Recognition of limonene-1,2-epoxide hydrolase by a helical minibinder

The surface in question on limonene-1,2-epoxide hydrolase comprised its N-terminal helix, a nearby turn between two strands, and the end of a neighbouring helix. It mixed small hydrophobic side chains with charged ones. All structures and binding effects described here were computed, and only experiment could confirm them.

Target sequence: MAISAALDREALSVVEKLRDATNAHDLEAIVAQFSPAYINQTPAHPSRGFTGPHQVRENWRRILNAVPDLRAHIIRCATSGATVWSEWEMVGTRLDGQPHRMVGIVVFTVDTGLITEATFYLEPVQDRAGTVSAAVGSLLGDLAPSSEPAPSEGKPS

Starting binder sequence: SSEAVEKILAMVREILARLKERIDANADDDDDSDDDDEEVAYYQVKSQLDLVEDSDDDEVPELIARLLRFLRQSKLI

Folding the sequences together gives this model.
Amino acid sequence: MAISAALDREALSVVEKLRDATNAHDLEAIVAQFSPAYINQTPAHPSRGFTGPHQVRENWRRILNAVPDLRAHIIRCATSGATVWSEWEMVGTRLDGQPHRMVGIVVFTVDTGLITEATFYLEPVQDRAGTVSAAVGSLLGDLAPSSEPAPSEGKPS
Amino acid sequence: SSEAVEKILAMVREILARLKERIDANADDDDDSDDDDEEVAYYQVKSQLDLVEDSDDDEVPELIARLLRFLRQSKLI
Repeated sequence: MAISAALDREALSVVEKLRDATNAHDLEAIVAQFSPAYINQTPAHPSRGFTGPHQVRENWRRILNAVPDLRAHIIRCATSGATVWSEWEMVGTRLDGQPHRMVGIVVFTVDTGLITEATFYLEPVQDRAGTVSAAVGSLLGDLAPSSEPAPSEGKPS
Repeated sequence: SSEAVEKILAMVREILARLKERIDANADDDDDSDDDDEEVAYYQVKSQLDLVEDSDDDEVPELIARLLRFLRQSKLI
């Protein structure tokens, strides 16, 4: 069958329409890309998963109101049939003047022009000093001052 | 043939126009799940029509077949 490339293009077109609708700050155009049976997954925060486009509308309404200059960028992507693997950056300025920057991967599944499932690995950029070695240590707990309640109050070296 | 494809596309555009008319009529004073189903159908047919129109000639026959199957399954033809 000769249409697998066309189906790849269909899936990518939907994801690009989502980006464009986001950049137009057009809430109804954003929601229109999603299936009534949409499933949203956030594996790093599993309790935040949801179904249906109602929650999509509420999430984006709040984001667009809070970050009136929000811009979304697809950094790069790849398609495999109905699946789009995409790297995103979303940037803007929150109403209180603080920077808003989210980066990461979103994996979309598209069926007949609608997003039916997405898995979000999109997180706020954290501006923290430190090395990757320190970050790995902190993740594993070996930099935690668990050994002693010293007067230094957790001043391990 | 090219003529057969154009006749099918004309039929699809007519189906879209009828769906749009029903969506617009219901937006005036009714709100139920049937309206949402028609809006979803409109979007999905239009998405497939756009894909046919943006595709290479060698892809068109199978994309038309896909669109016709969708129309039959959705009871639009």

The 77-residue binder approached with its second and third helices. Its L51 and L63 rested on target A6, its E59 and R66 formed salt bridges with target R9 and E10, and its Y43 and Q44 reached target L114. Each mutant was compared with the parent, the best design up to that point.

With the swaps D31E, S47N and Q48Y, predicted engagement of the target waned. In the parent, binder loop residue D31 had no lasting contact, while on helix 2, S47 grazed target E10 and G113, and Q48 lay against target T112. The mutant could not be placed reliably, so its contacts offered no explanation.

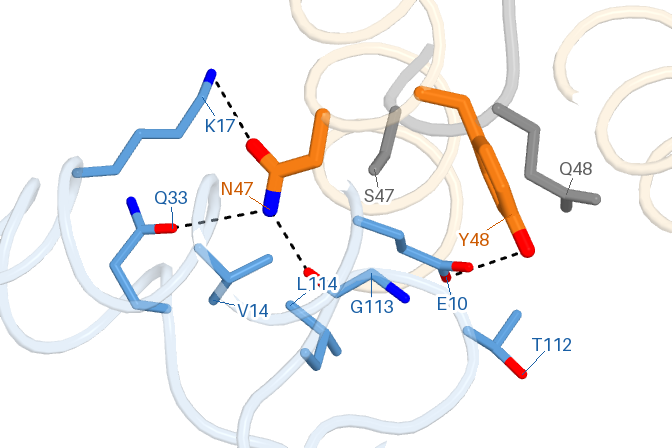
Binder swaps S47N and Q48Y near target E10, K17, Q33 and T112, with old side chains in gray, new ones in orange and target residues in blue. These views use one predicted model apiece and draw its polar contacts as dashes; only those that persist from model to model count as bonds in the text.

The pair D31E and Q48Y was predicted to be detrimental to binding. Again no dependable arrangement emerged. Restoring the binder's serine at 47 was thus no remedy, but the longer loop acid and the aromatic ring beside target T112 could not be judged separately.

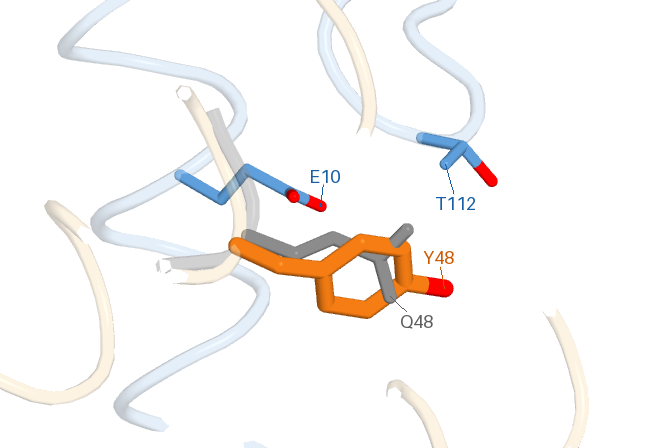
Q48Y overlaid on the parent's pose, beside target E10 and T112.

The computed consequence of D36K with R72A was weakened binding. These swaps reversed a charge on binder helix 2 and removed one from helix 3. Neither original residue touched the target consistently, and the mutant's position was uncertain, leaving the loss unexplained.

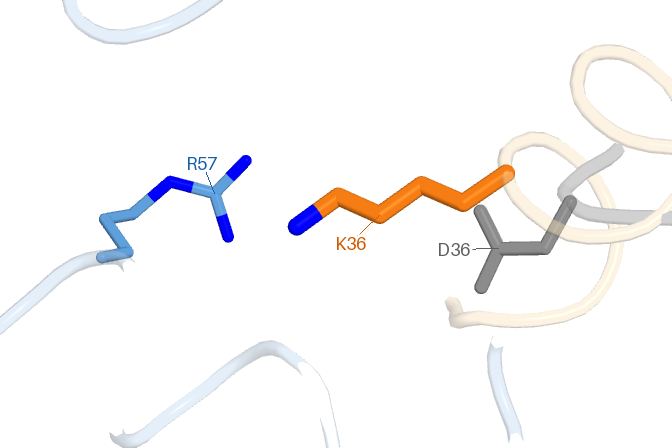
D36K overlaid on the parent's pose, near target R57.

Modelled engagement by the E21A, Q44K mutant declined. Binder E21, on helix 1, had no steady partner, but Q44 had hydrogen-bonded to the backbone of target T112 and leaned on T112 and L114. Lysine may have been a poor substitute for that neutral amide, although the mutant gave no trustworthy complex to inspect.

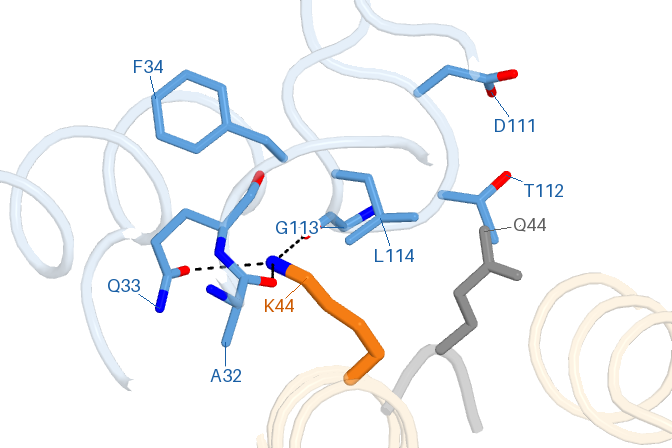
Q44K among target A32, Q33, T112 and L114.

For predicted binding, D58E with Q73M was unfavorable. On binder helix 3, D58 had only brushed target A2, and Q73 had no regular contact. The mutant found no well-defined position, and these marginal contacts did not say why.

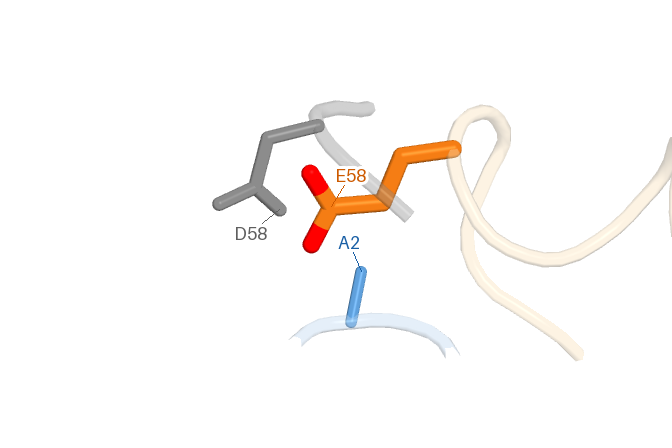
D58E beside target A2.

D30P and E62V together resulted in weaker computed binding. The first swap put a rigid proline into a binder loop with no steady contact at that position, and the second replaced a helix 3 glutamate lying against target I3. With the complex unresolved, neither could be singled out.

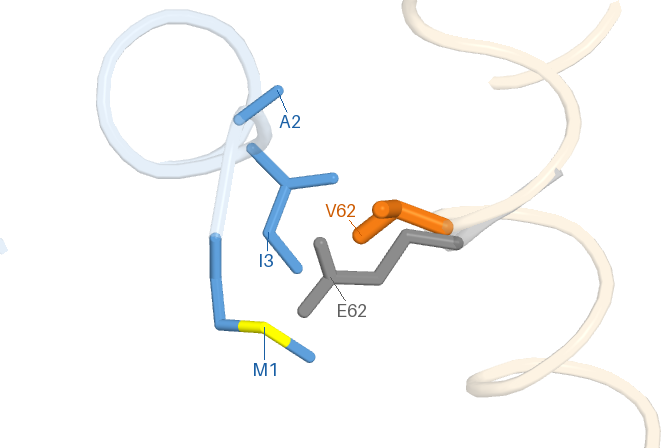
E62V overlaid on the parent's pose, near target M1, A2 and I3.

Predicted engagement intensified with D36K, S47N and D56P, and the binder shifted on the target. Binder K36, replacing an aspartate with no steady partner, formed a salt bridge with target E28. N47 reached target K17 and hydrogen-bonded to target Q33, while P56, in the binder loop between helices 2 and 3, newly rested on target R9. Binder V40 moved from target P36 to A32, Q44 left target T112, and E39 came close to the similarly acidic target D26.

Both D36K and S47N had appeared in losing mutants, so the benefit may have depended on the combination or on the proline. This mutant became the parent.

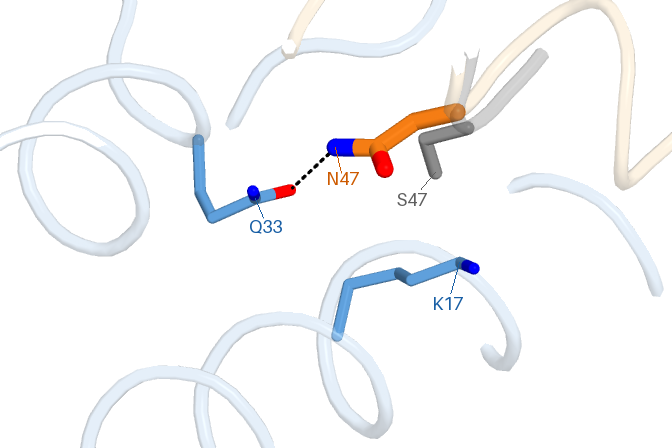
S47N beside target K17 and Q33, with the previous binder overlaid on the new pose.

Q44K alone was predicted to be severely detrimental. In the shifted parent, binder Q44 hydrogen-bonded to the backbone of target A32 and fitted against A32 and L114. The mutant lost any reliable placement. Amid nonpolar side chains, an amide can satisfy a backbone group without the cost of burying a charge, which plausibly explained the preference.

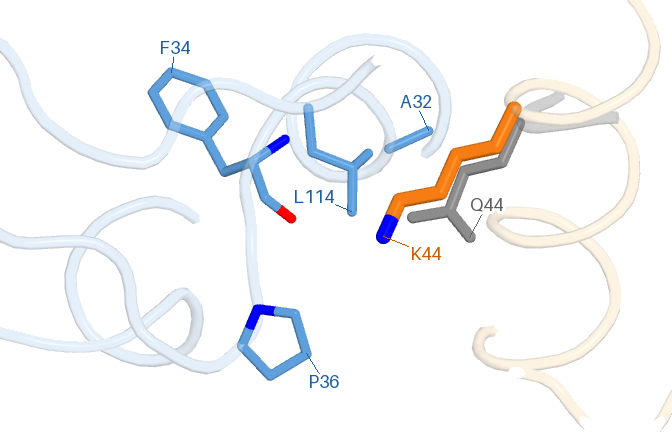
Q44K overlaid on the parent's pose, among target A32, F34, P36 and L114.

The modelled consequence of Q44K, N47L and P56V was greatly weakened binding, again without a credible complex. Leucine could not reproduce the hydrogen bond from binder N47 to target Q33, and valine replaced the proline lying on target R9. Since Q44K was so damaging alone, little could be learned about its companions.

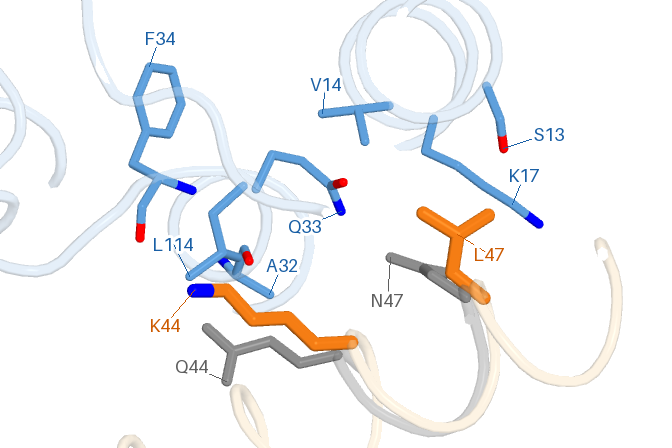
Q44K and N47L overlaid on the parent's pose, near target K17, A32, Q33 and L114.

With Q48Y alone, computed engagement increased. Binder Q48 had hydrogen-bonded to the backbone of target T112. The tyrosine instead hydrogen-bonded to target E10 and lay across E10 and G113. Glycine leaves room for a flat ring, and the hydroxyl suits a carboxylate, which probably accounted for the gain. The earlier losing mutants with this tyrosine had also contained D31E and came from a differently seated parent. Q48Y was carried forward.

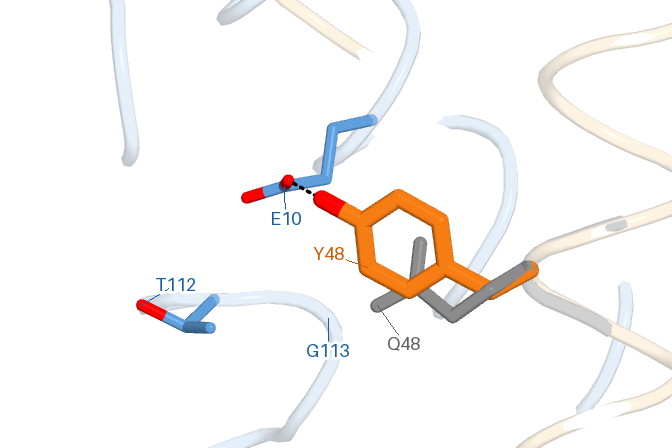
Q48Y beside target E10, T112 and G113.

For binding, E39K with F70L was predicted to be beneficial. On binder helix 2, K39 kept the glutamate's contact with target E28 while removing an acid from the vicinity of target D26. On helix 3, L70 touched target L114 as the phenylalanine had. Elsewhere, binder K36 reached target R57, and E62 lost target I3. Relief of charge repulsion was a likely contributor, though the swaps were not tested apart. Both entered the parent.

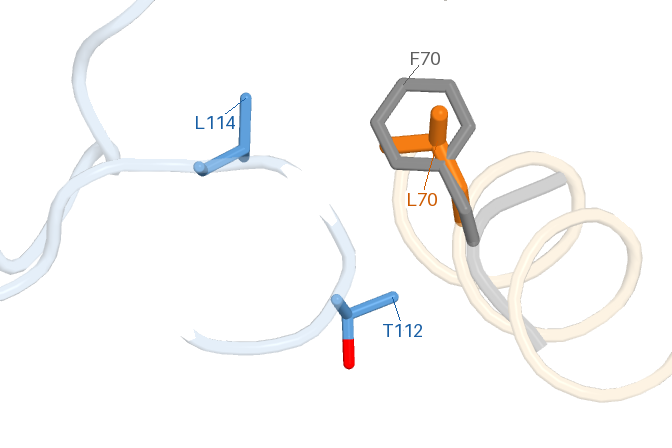
F70L beside target T112 and L114.

The combination D50Q, P56N and R66K led to weaker predicted binding. At binder position 50, on helix 2, a salt bridge with target K17 gave way to a hydrogen bond. N56 only skimmed target R9, where proline had rested against it. Binder K66 kept the salt bridge with target E10 but traded target L7 for T112. Other helix 3 contacts with target A2, A5 and A6 disappeared, suggesting a looser hold on the N-terminal helix.

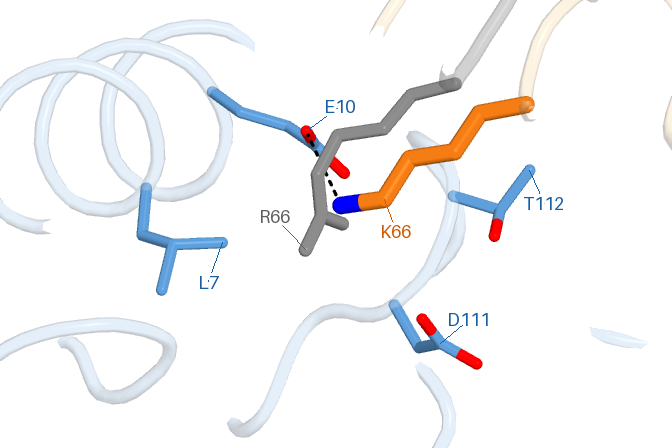
R66K among target L7, E10, D111 and T112.

Modelled engagement fell sharply with Y43F, E62P and L63M. Binder F43 still covered target E28, A29 and A32 but lacked the hydroxyl with which tyrosine had bonded to target D26. Binder positions 62 and 63 both lost target A6, perhaps because proline distorted helix 3. The binder also gave up its salt bridge from D50 to target K17 and the contacts of L51 and P56 with target R9. The damage could not be assigned to one swap.

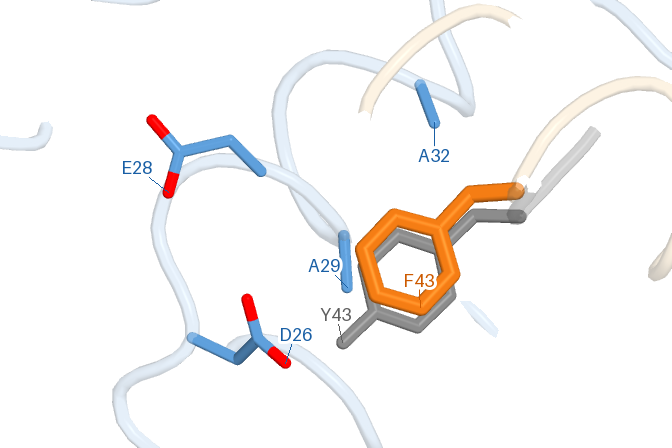
Y43F beside target D26, E28, A29 and A32.

Q44E, S55D and L70Q were together strongly detrimental to computed binding, and the mutant had no convincing placement. Binder loop residue S55 had scarcely reached target R9, whereas Q44 and L70 both met target L114. Glutamate cannot normally donate a hydrogen bond to a backbone carbonyl, and glutamine at 70 made a hydrophobic contact polar. The result was consistent with a dislike of charge at 44, without isolating it.

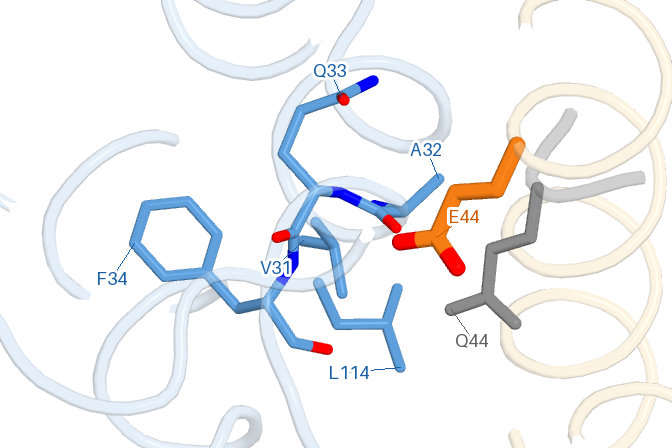
Q44E overlaid on the parent's pose, near target V31, A32, F34 and L114.

The expected consequence of Y43H with Y48K was much weaker binding. The binder's smaller H43 retained target A29 and A32 but lost D26 and E28. K48 formed a salt bridge with target E10 but gave up the ring's broad contact with E10 and G113. Binder K36 and V40 also lost contacts. A new ion pair apparently could not make up for losing both tyrosines.

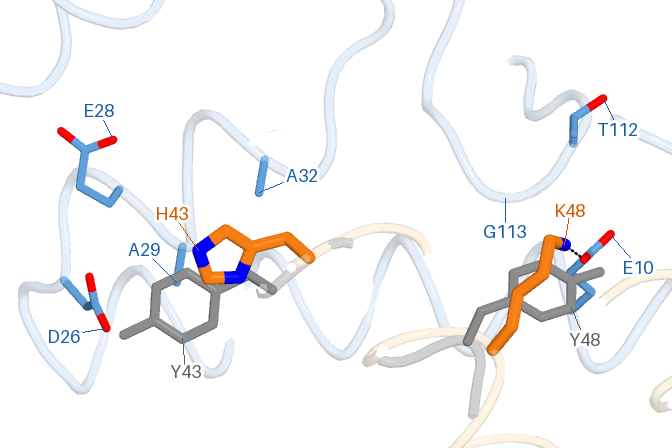
Y43H and Y48K with target E10, D26, E28, A29, A32 and G113.

Predicted engagement rose with K20Q and E62V. Binder position 20, on helix 1, had no steady target contact before or after. V62 kept the glutamate's contact with target A6 and added target I3, a nonpolar patch well suited to valine. This made E62V the likelier contributor, though it was not isolated and had lost earlier alongside D30P in the starting design. Both swaps were kept.

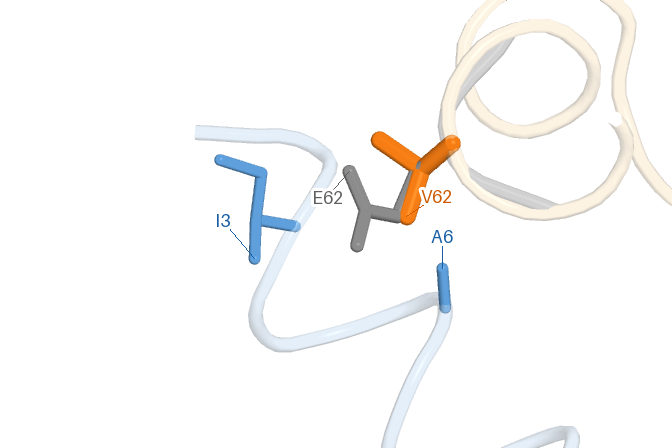
E62V against target I3 and A6.

This last mutant was the best overall, with a confidently modelled interface and far better predicted binding than the start. It carried K20Q, D36K, E39K, S47N, Q48Y, D56P, E62V and F70L.

Final binder sequence: SSEAVEKILAMVREILARLQERIDANADDDDDSDDKDEKVAYYQVKNYLDLVEDSPDDEVPVLIARLLRLLRQSKLI

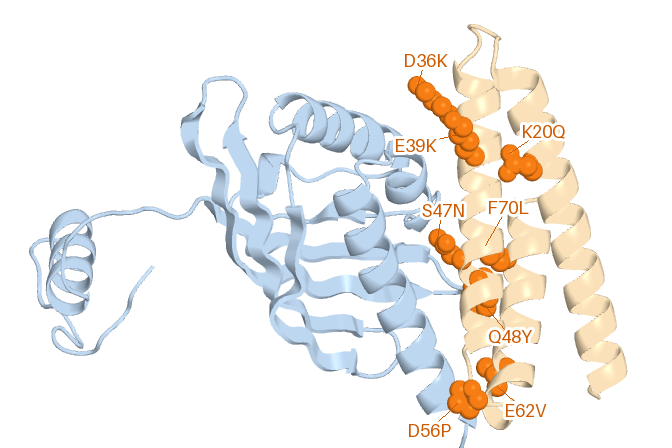
The final complex, with the target in pale blue, the binder in pale orange and side chains changed from the start as orange spheres.

The predictions favored a binder whose helix 2 offered a neutral amide at 44 for the backbone of target A32, and tyrosines at 43 and 48 that covered surface while hydrogen-bonding to target D26 and E10. The evidence was clearest at 44 and 48, where single swaps were tested. Along the target's N-terminal helix, they favored nonpolar binder residues: L51 and P56 against target R9, and V62 and L63 over target A6, with the valine also reaching I3. Binder L70 covered target L114, and N47 lay against target K17.

Around these contacts, the favored design paired binder D50, E59 and R66 with target K17, R9 and E10, respectively, and set lysines at 36 and 39 against target E28, although K36 also sat near the positive target R57. The predictions argued most directly against lysine at binder position 44. On the evidence of combined swaps, they also discouraged an acid at 44 or facing target D26, proline at 62, and replacement of the two tyrosines.